Designing a minibinder for a DUF5678 domain-containing protein

How can a small protein cover oily side chains on a partner's helices, pair with the backbone of an exposed strand, and accommodate the charges nearby? That is the problem posed by this site on a DUF5678 domain-containing protein from an unclassified Leptolyngbya.

Target sequence: MSVSQERLNYPSAEVLAYMEQQAEEFEKMRSQLVKTHLGQYVWFESGQVLDADKDFEALAIRVCQEDENRPLFIKKVLLQDPHLIVRTPFR

Starting binder, 88 residues: QVRLVAEMRDLGDPEAPPLRAEAVVPREEVPRAKARLMKILQAAERGERRERVEPDPDLPAPFVPRQVIAVEHEGREYLFVFRSREVQ

This is the structural model for those sequences.
Amino acid sequence: MSVSQERLNYPSAEVLAYMEQQAEEFEKMRSQLVKTHLGQYVWFESGQVLDADKDFEALAIRVCQEDENRPLFIKKVLLQDPHLIVRTPFR
Amino acid sequence: QVRLVAEMRDLGDPEAPPLRAEAVVPREEVPRAKARLMKILQAAERGERRERVEPDPDLPAPFVPRQVIAVEHEGREYLFVFRSREVQ
Repeated sequence: MSVSQERLNYPSAEVLAYMEQQAEEFEKMRSQLVKTHLGQYVWFESGQVLDADKDFEALAIRVCQEDENRPLFIKKVLLQDPHLIVRTPFR
Repeated sequence: QVRLVAEMRDLGDPEAPPLRAEAVVPREEVPRAKARLMKILQAAERGERRERVEPDPDLPAPFVPRQVIAVEHEGREYLFVFRSREVQ
């Protein structure tokens, strides 16, 4: 019988599943989100934009005021994710 | 006052060690401090380091997370974990 220890299961499977679910739901809605939130960071949960801001720090301050005991998901709304086109000099 | 410890993990690179930072702030300032620590940790990953290298030795191991925020930034997934305790 495996005994779960916080350190060995961190991040938990529940947190990882939450992140995957939010990313999947976000992708289903991307075409709609870009019409209203292009270039904004959104606090997104299960098909809903709970808050948004172009300034990540401003959004983070408001999100952290909620003091939720559950995972939260923040993502910038773009036409496509930058990993397809991002270049750094050599780092 | 509250001692706030933030830990950031890059979920796309599980071999990378987590980055840690901390602050001691009044309780009413905790949301702003969390946002500031997230900004500091993201800048440190880009090589603009201001690290607080070690956890507070008074924190039990293993730690119990208080708040978890997942952020997708520049095509990478980051997980921020905040823990806190009251201090004098």

All structures and outcomes here are computed predictions, not measurements. Each design is made from the incumbent, the best design so far, and is compared with it. Substitutions are always in the binder, and target residues are marked as such.

Design 1. What do I to M at position 69, V to A at 71 and E to D at 74 do to predicted binding? Result: They weaken it. On the binder's third strand, M69 adds target C64 to its contacts and A71 still meets target F56, while loop residue D74 makes no stable contact. The binder shifts, and its E72 loses a backbone hydrogen bond to target I74, suggesting poorer strand pairing. The starting binder remains the incumbent.

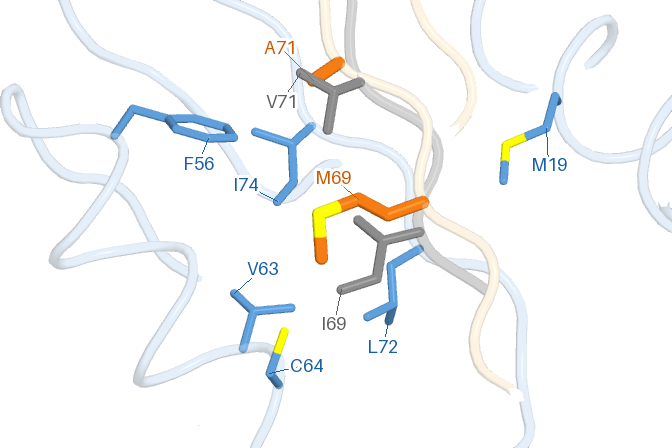
I to M at 69 and V to A at 71 near target F56, C64, L72 and I74, with old side chains gray, new ones orange and target residues blue. Throughout, dashed lines are the polar contacts of just the one model drawn; some don't hold up in repeat predictions, and the text doesn't count them.

Design 2. Characterise the predicted effect on binding of Q to M at position 42, P to G at 65 and E to R at 77. Result: Strongly favourable. On the first helix, M42 packs against target F56, which glutamine only grazed. On the fourth strand, R77 forms a salt bridge with target E20, while G65 makes no stable contact. Better nonpolar packing and charge matching could both contribute. All three substitutions enter the new incumbent.

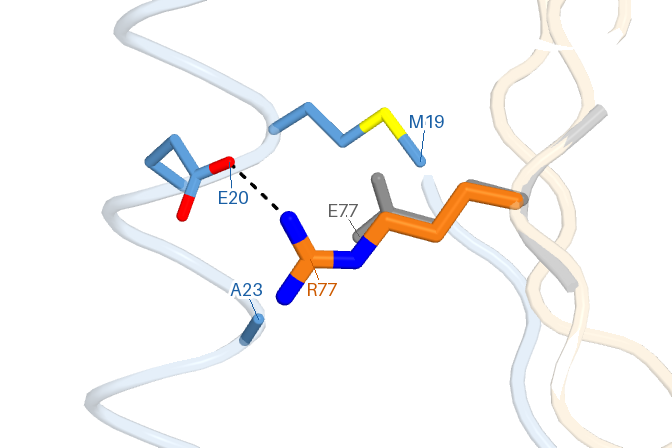
E to R at 77 with target M19, E20 and A23.

Design 3. Suppose someone swapped in M to K at position 38, D to N at 56 and D to E at 58. Would that be a predicted upgrade? Result: No, a severe downgrade, with no reliable placement of the binder. Helix residue M38 lies against target F56 in the incumbent, whereas the two loop positions make no stable contact. A charge in that oily patch is the likeliest cause.

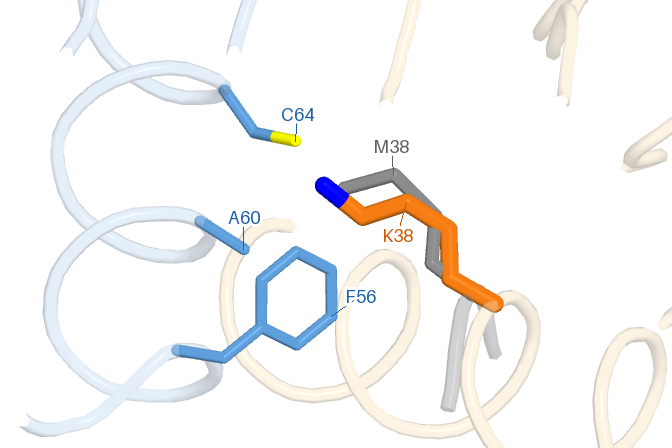
M to K at 38 with target F56, A60 and C64.

Design 4. Would one anticipate weaker predicted binding with M to F at position 42, Q to M at 67 and I to M at 69? Result: Yes, binding is predicted to be weaker. F42 and M69 keep their predecessors' partners, and strand residue M67 settles against target V63, C64 and L72. Binder K39 loses target F56, and binder H73 its hydrogen bond to target Y41. Added nonpolar contact is apparently not enough, though no single culprit emerges.

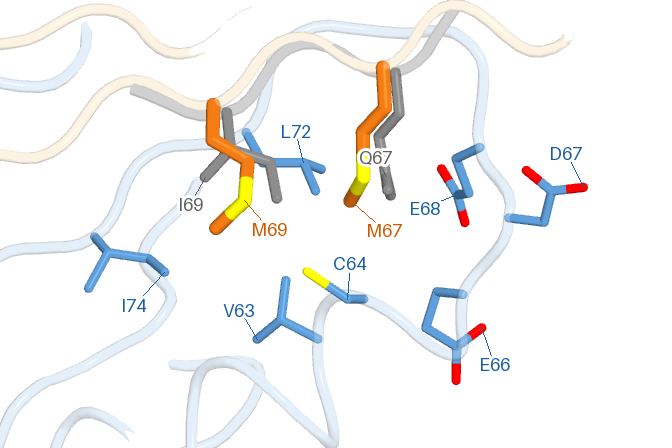
Q to M at 67 and I to M at 69 with target V63, C64, L72 and I74.

Design 5. Evaluate the effect on modelled affinity of P to L at position 55 and P to R at 57. Result: No discernible effect. Neither loop position engages the target before or after, which may explain the tolerance. Binder R36 gains a salt bridge to target E57 without evident benefit, and the incumbent stays.

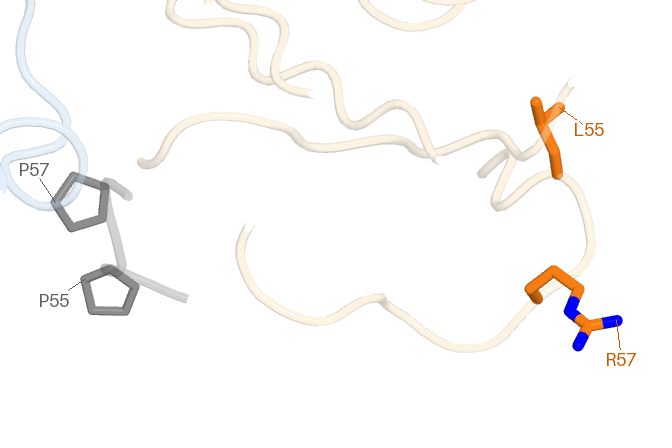
P to L at 55 and P to R at 57, with the old binder laid onto the new pose and no target residue close enough to draw.

Design 6. Do P to S at position 31 and D to K at 58 sacrifice predicted binding strength? Result: No, strength is preserved. On the first helix, S31 keeps target I61 and C64 but lets go of target Q65, a contact that seems dispensable. K58 makes no stable contact. Neither substitution is adopted here.

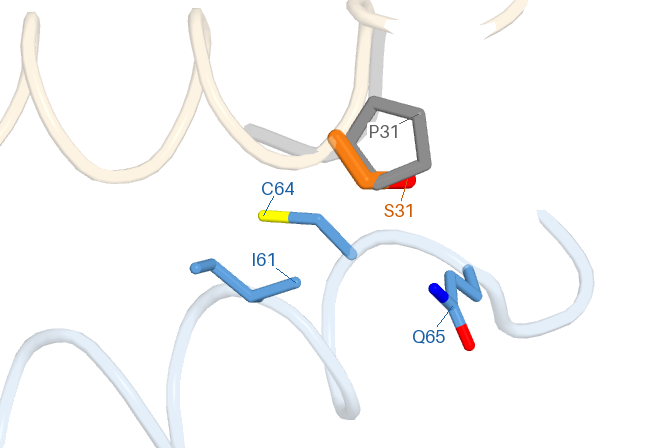
P to S at 31 with target I61, C64 and Q65.

Design 7. What do M to R at position 38 and L to F at 59 do to predicted binding? Result: They weaken it greatly, and no dependable pose emerges. Loop residue L59 has no stable target contact to lose, so suspicion again falls on trading methionine for a charge beside target F56.

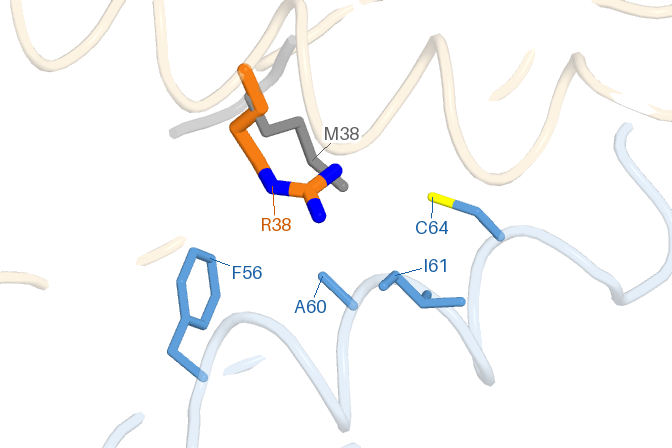
M to R at 38 with target F56, A60, I61 and C64.

Design 8. Characterise the predicted effect on binding of R to Q at position 36 and M to G at 38. Result: Strongly unfavourable. Q36 brushes target E57 much as arginine does, but G38 loses target F56. Binder R32 and K39 also lose packing on target I61 and F56, respectively. Glycine is uncharged, so the common thread at 38 appears to be the missing nonpolar side chain. Glycine may also loosen the helix.

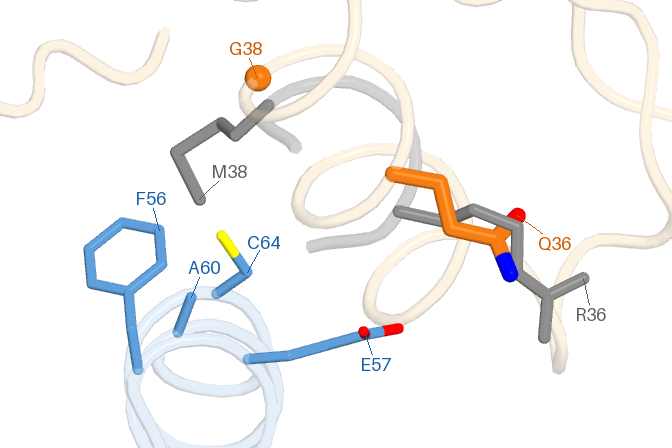
R to Q at 36 and M to G at 38 with target F56, E57, A60 and C64.

Design 9. Suppose someone swapped in M to W at position 42 and D to R at both 56 and 58. Would that be a predicted upgrade? Result: No, more of a wash, and the incumbent stays. W42 takes over the packing on target F56, and of the loop arginines only R58 grazes the target, at N9. Binder K39 and H73 lose the same contacts as in design 4, so those losses alone probably do not explain that outcome.

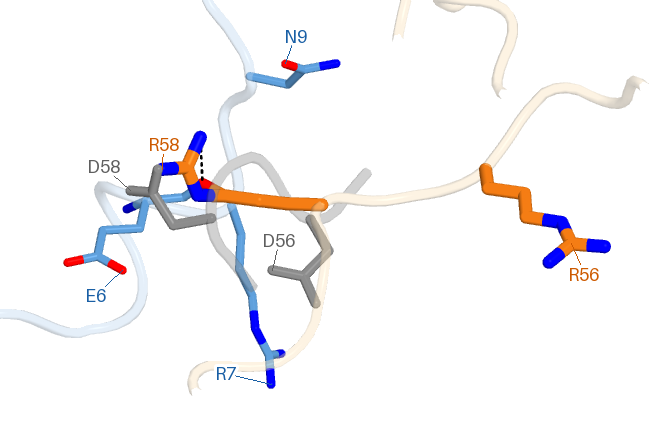
D to R at 56 and 58 near target E6, R7 and N9, with the old binder laid onto the new pose.

Design 10. Would one anticipate weaker predicted binding with D to K at position 58 and V to P at 64? Result: No, binding is predicted to improve, and both enter the new incumbent. Neither loop position holds a target contact before or after, so contacts do not explain the gain. Proline might stiffen the loop, but it is never tested alone.

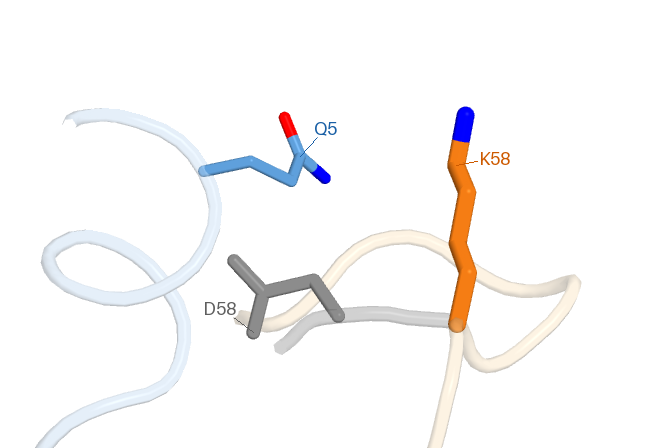
D to K at 58 near target Q5, with the old binder laid onto the new pose.

Design 11. Evaluate the effect on modelled affinity of E to Q at position 74 and L to Y at 79. Result: It decreases sharply. Position 74 still just brushes target P82. On the fourth strand, Y79 keeps target P11 but exchanges target V15 for L16 and M19, while binder L11 loses target M19. The larger ring may crowd a space that suits leucine.

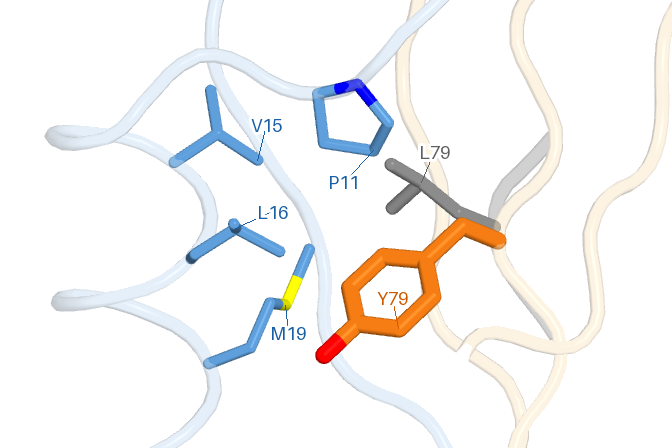
L to Y at 79 with target P11, V15, L16 and M19.

Design 12. Do L to Q at position 11, K to A at 34 and Y to M at 78 sacrifice predicted binding strength? Result: Yes, strength is sacrificed. Loop residue Q11 keeps target L16 and hydrogen-bonds to target E20, but gives up target M19. A34 still meets target C64, while M78 loses tyrosine's faint touch on target M19. The new polar bond may not repay the lost nonpolar cover.

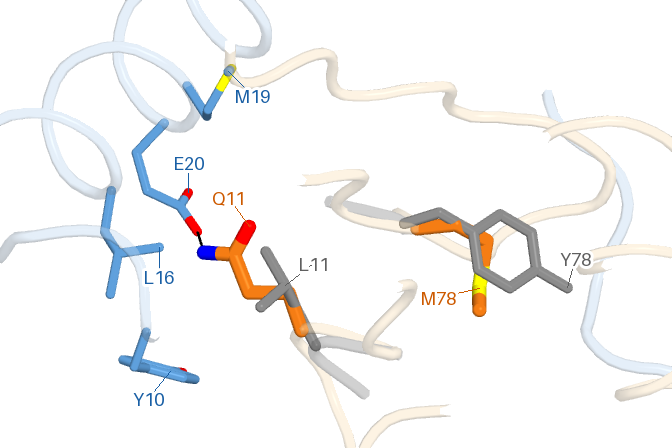
L to Q at 11 and Y to M at 78 with target Y10, L16, M19 and E20.

Design 13. What do E to G at position 45 and H to T at 73 do to predicted binding? Result: They strengthen it, and both enter the new incumbent. Helix position 45 makes no stable contact either way. Strand residue T73 gives up histidine's hydrogen bond and packing with target Y41, while binder E72 gains target M19. Threonine favours strands and might help this one settle, though the two effects cannot be separated.

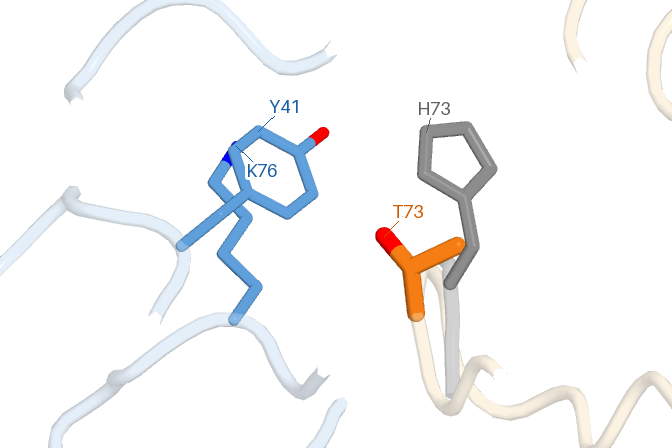
H to T at 73 with target Y41 and K76.

Design 14. Characterise the predicted effect on binding of A to L at position 35 and R to Q at 83. Result: Strongly unfavourable. Helix residue A35 nestles against target A60 and I61, whereas leucine meets target E57 and I61. Strand residue Q83 loses arginine's hydrogen bond to target N9. The binder shifts, and its E72 and R77 leave target M19. Leucine may wedge the helices apart.

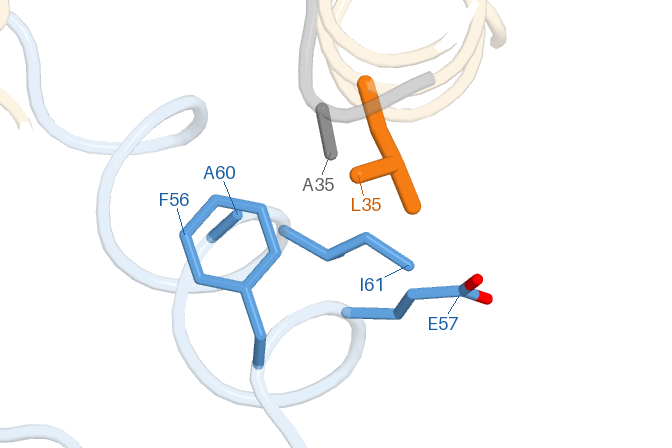
A to L at 35 with target F56, E57, A60 and I61.

Design 15. Suppose someone swapped in E to P at position 7, A to P at 61 and Q to K at 67. Would that be a predicted upgrade? Result: No, a downgrade. K67 preserves the hydrogen bond to the backbone of target E66, and loop residue P61 only grazes target L8. P7 loses a faint contact with target N9 and, lacking a backbone NH, may disturb the first strand. Binder R9 loses target P11, and binder E72 and R77 lose target M19.

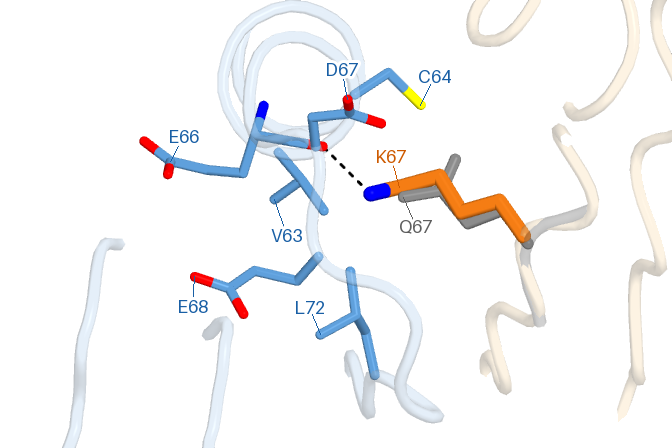
Q to K at 67 with target V63, C64, E66, D67, E68 and L72.

Design 16. Would one anticipate weaker predicted binding with A to S at position 70 and R to L at 83? Result: No, binding is predicted to be comparable, and the incumbent stays. Despite a shifted pose, small S70 retains target M19 and the backbone hydrogen bonds to target L72 and I74. L83 loses the bond to target N9, which therefore seems expendable, pointing toward position 35 as the trouble in design 14.

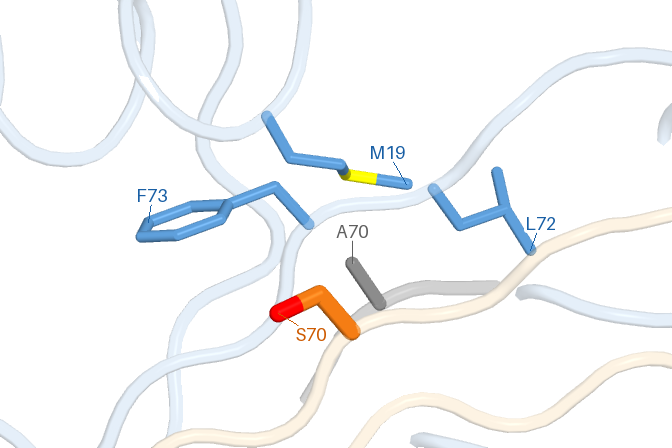
A to S at 70 with target M19, L72 and F73.

Design 17. Evaluate the effect on modelled affinity of I to K at position 69 and V to F at 71. Result: It decreases sharply. K69 meets target L72 instead of I74, while F71 touches both target F56 and I74. The binder shifts, and its M38 loses target F56. A charge among oily residues, an oversized ring, or both could be responsible.

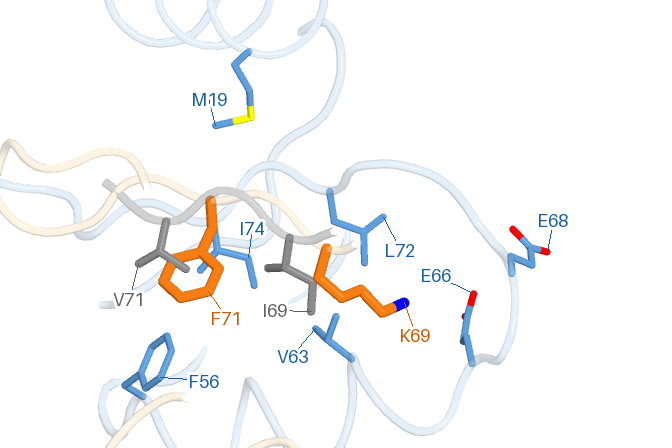
I to K at 69 and V to F at 71 with target F56, V63, L72 and I74.

Design 18. Do P to D at position 31, A to S at 61 and R to V at 77 sacrifice predicted binding strength? Result: Yes, a great deal. D31 keeps target C64 and Q65, and S61 makes no stable contact. V77 loses the packing that arginine now makes on target M19, and binder E72 loses it too. Uncovering that methionine may be costly, as may adding an acid near the target's acidic loop.

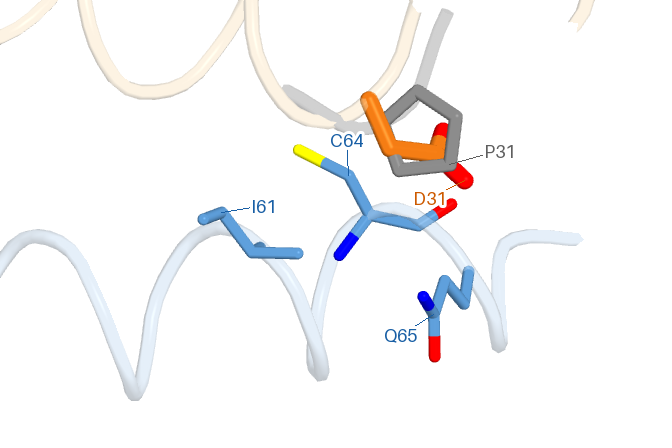
P to D at 31 with target I61, C64 and Q65.

Design 19. What do I to L at position 69 and A to Y at 70 do to predicted binding? Result: They weaken it greatly. L69 trades target I74 for C64 and L72. Y70 keeps its backbone bonds and target M19 and adds target F73, but binder E72 loses both of those side chains. The ring may displace neighbouring packing, and leucine may fit the strand less well.

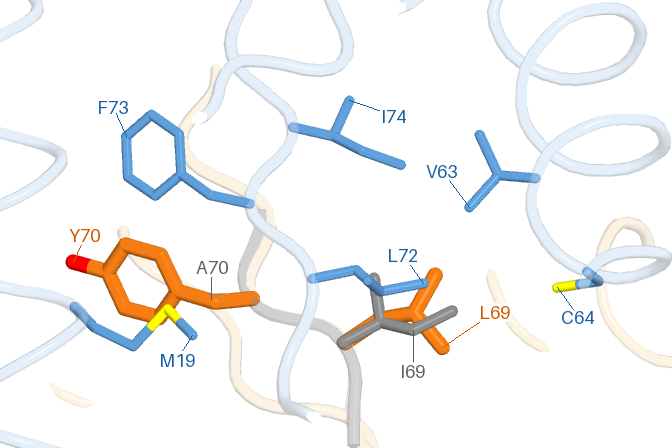
I to L at 69 and A to Y at 70 with target M19, C64, L72, F73 and I74.

The best overall is design 13, with a confidently modelled interface and far better predicted binding than the start. It carries M42, G45, K58, P64, G65, T73 and R77.

Final binder: QVRLVAEMRDLGDPEAPPLRAEAVVPREEVPRAKARLMKILMAAGRGERRERVEPDPKLPAPFPGRQVIAVETEGRRYLFVFRSREVQ

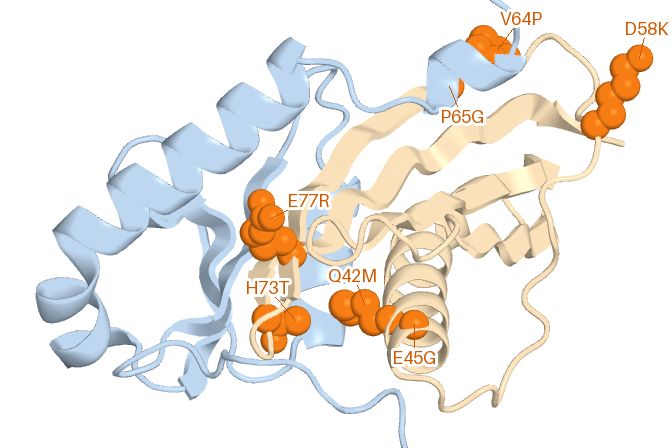
The final complex, with the target pale blue, the binder pale orange and side chains that differ from the start as orange spheres.

What does this target want? Because substitutions come in groups, each preference is an inference. The predictions favour a binder strand whose positions 68, 70 and 72 pair with the backbone of target L72, I74 and K76. Along it they favour branched, nonpolar I69 and V71 and a small residue at 70. On the helix, they favour methionine at 38 and a sizeable nonpolar residue at 42 against target F56, with a small residue at 35 facing target A60 and I61. Leucines at 11 and 79 and the long side chains of E72 and R77 cover the patch formed by target P11, V15, L16 and M19. Salt bridges from binder K39 to target E57 and from binder E72 to target K75 complete the modelled interface.

The loop positions tried between 55 and 58 appear tolerant. The predictions argue against charge or glycine at 38, replacing I69, extra bulk at 35, 70, 71 or 79, and stripping the cover from target M19.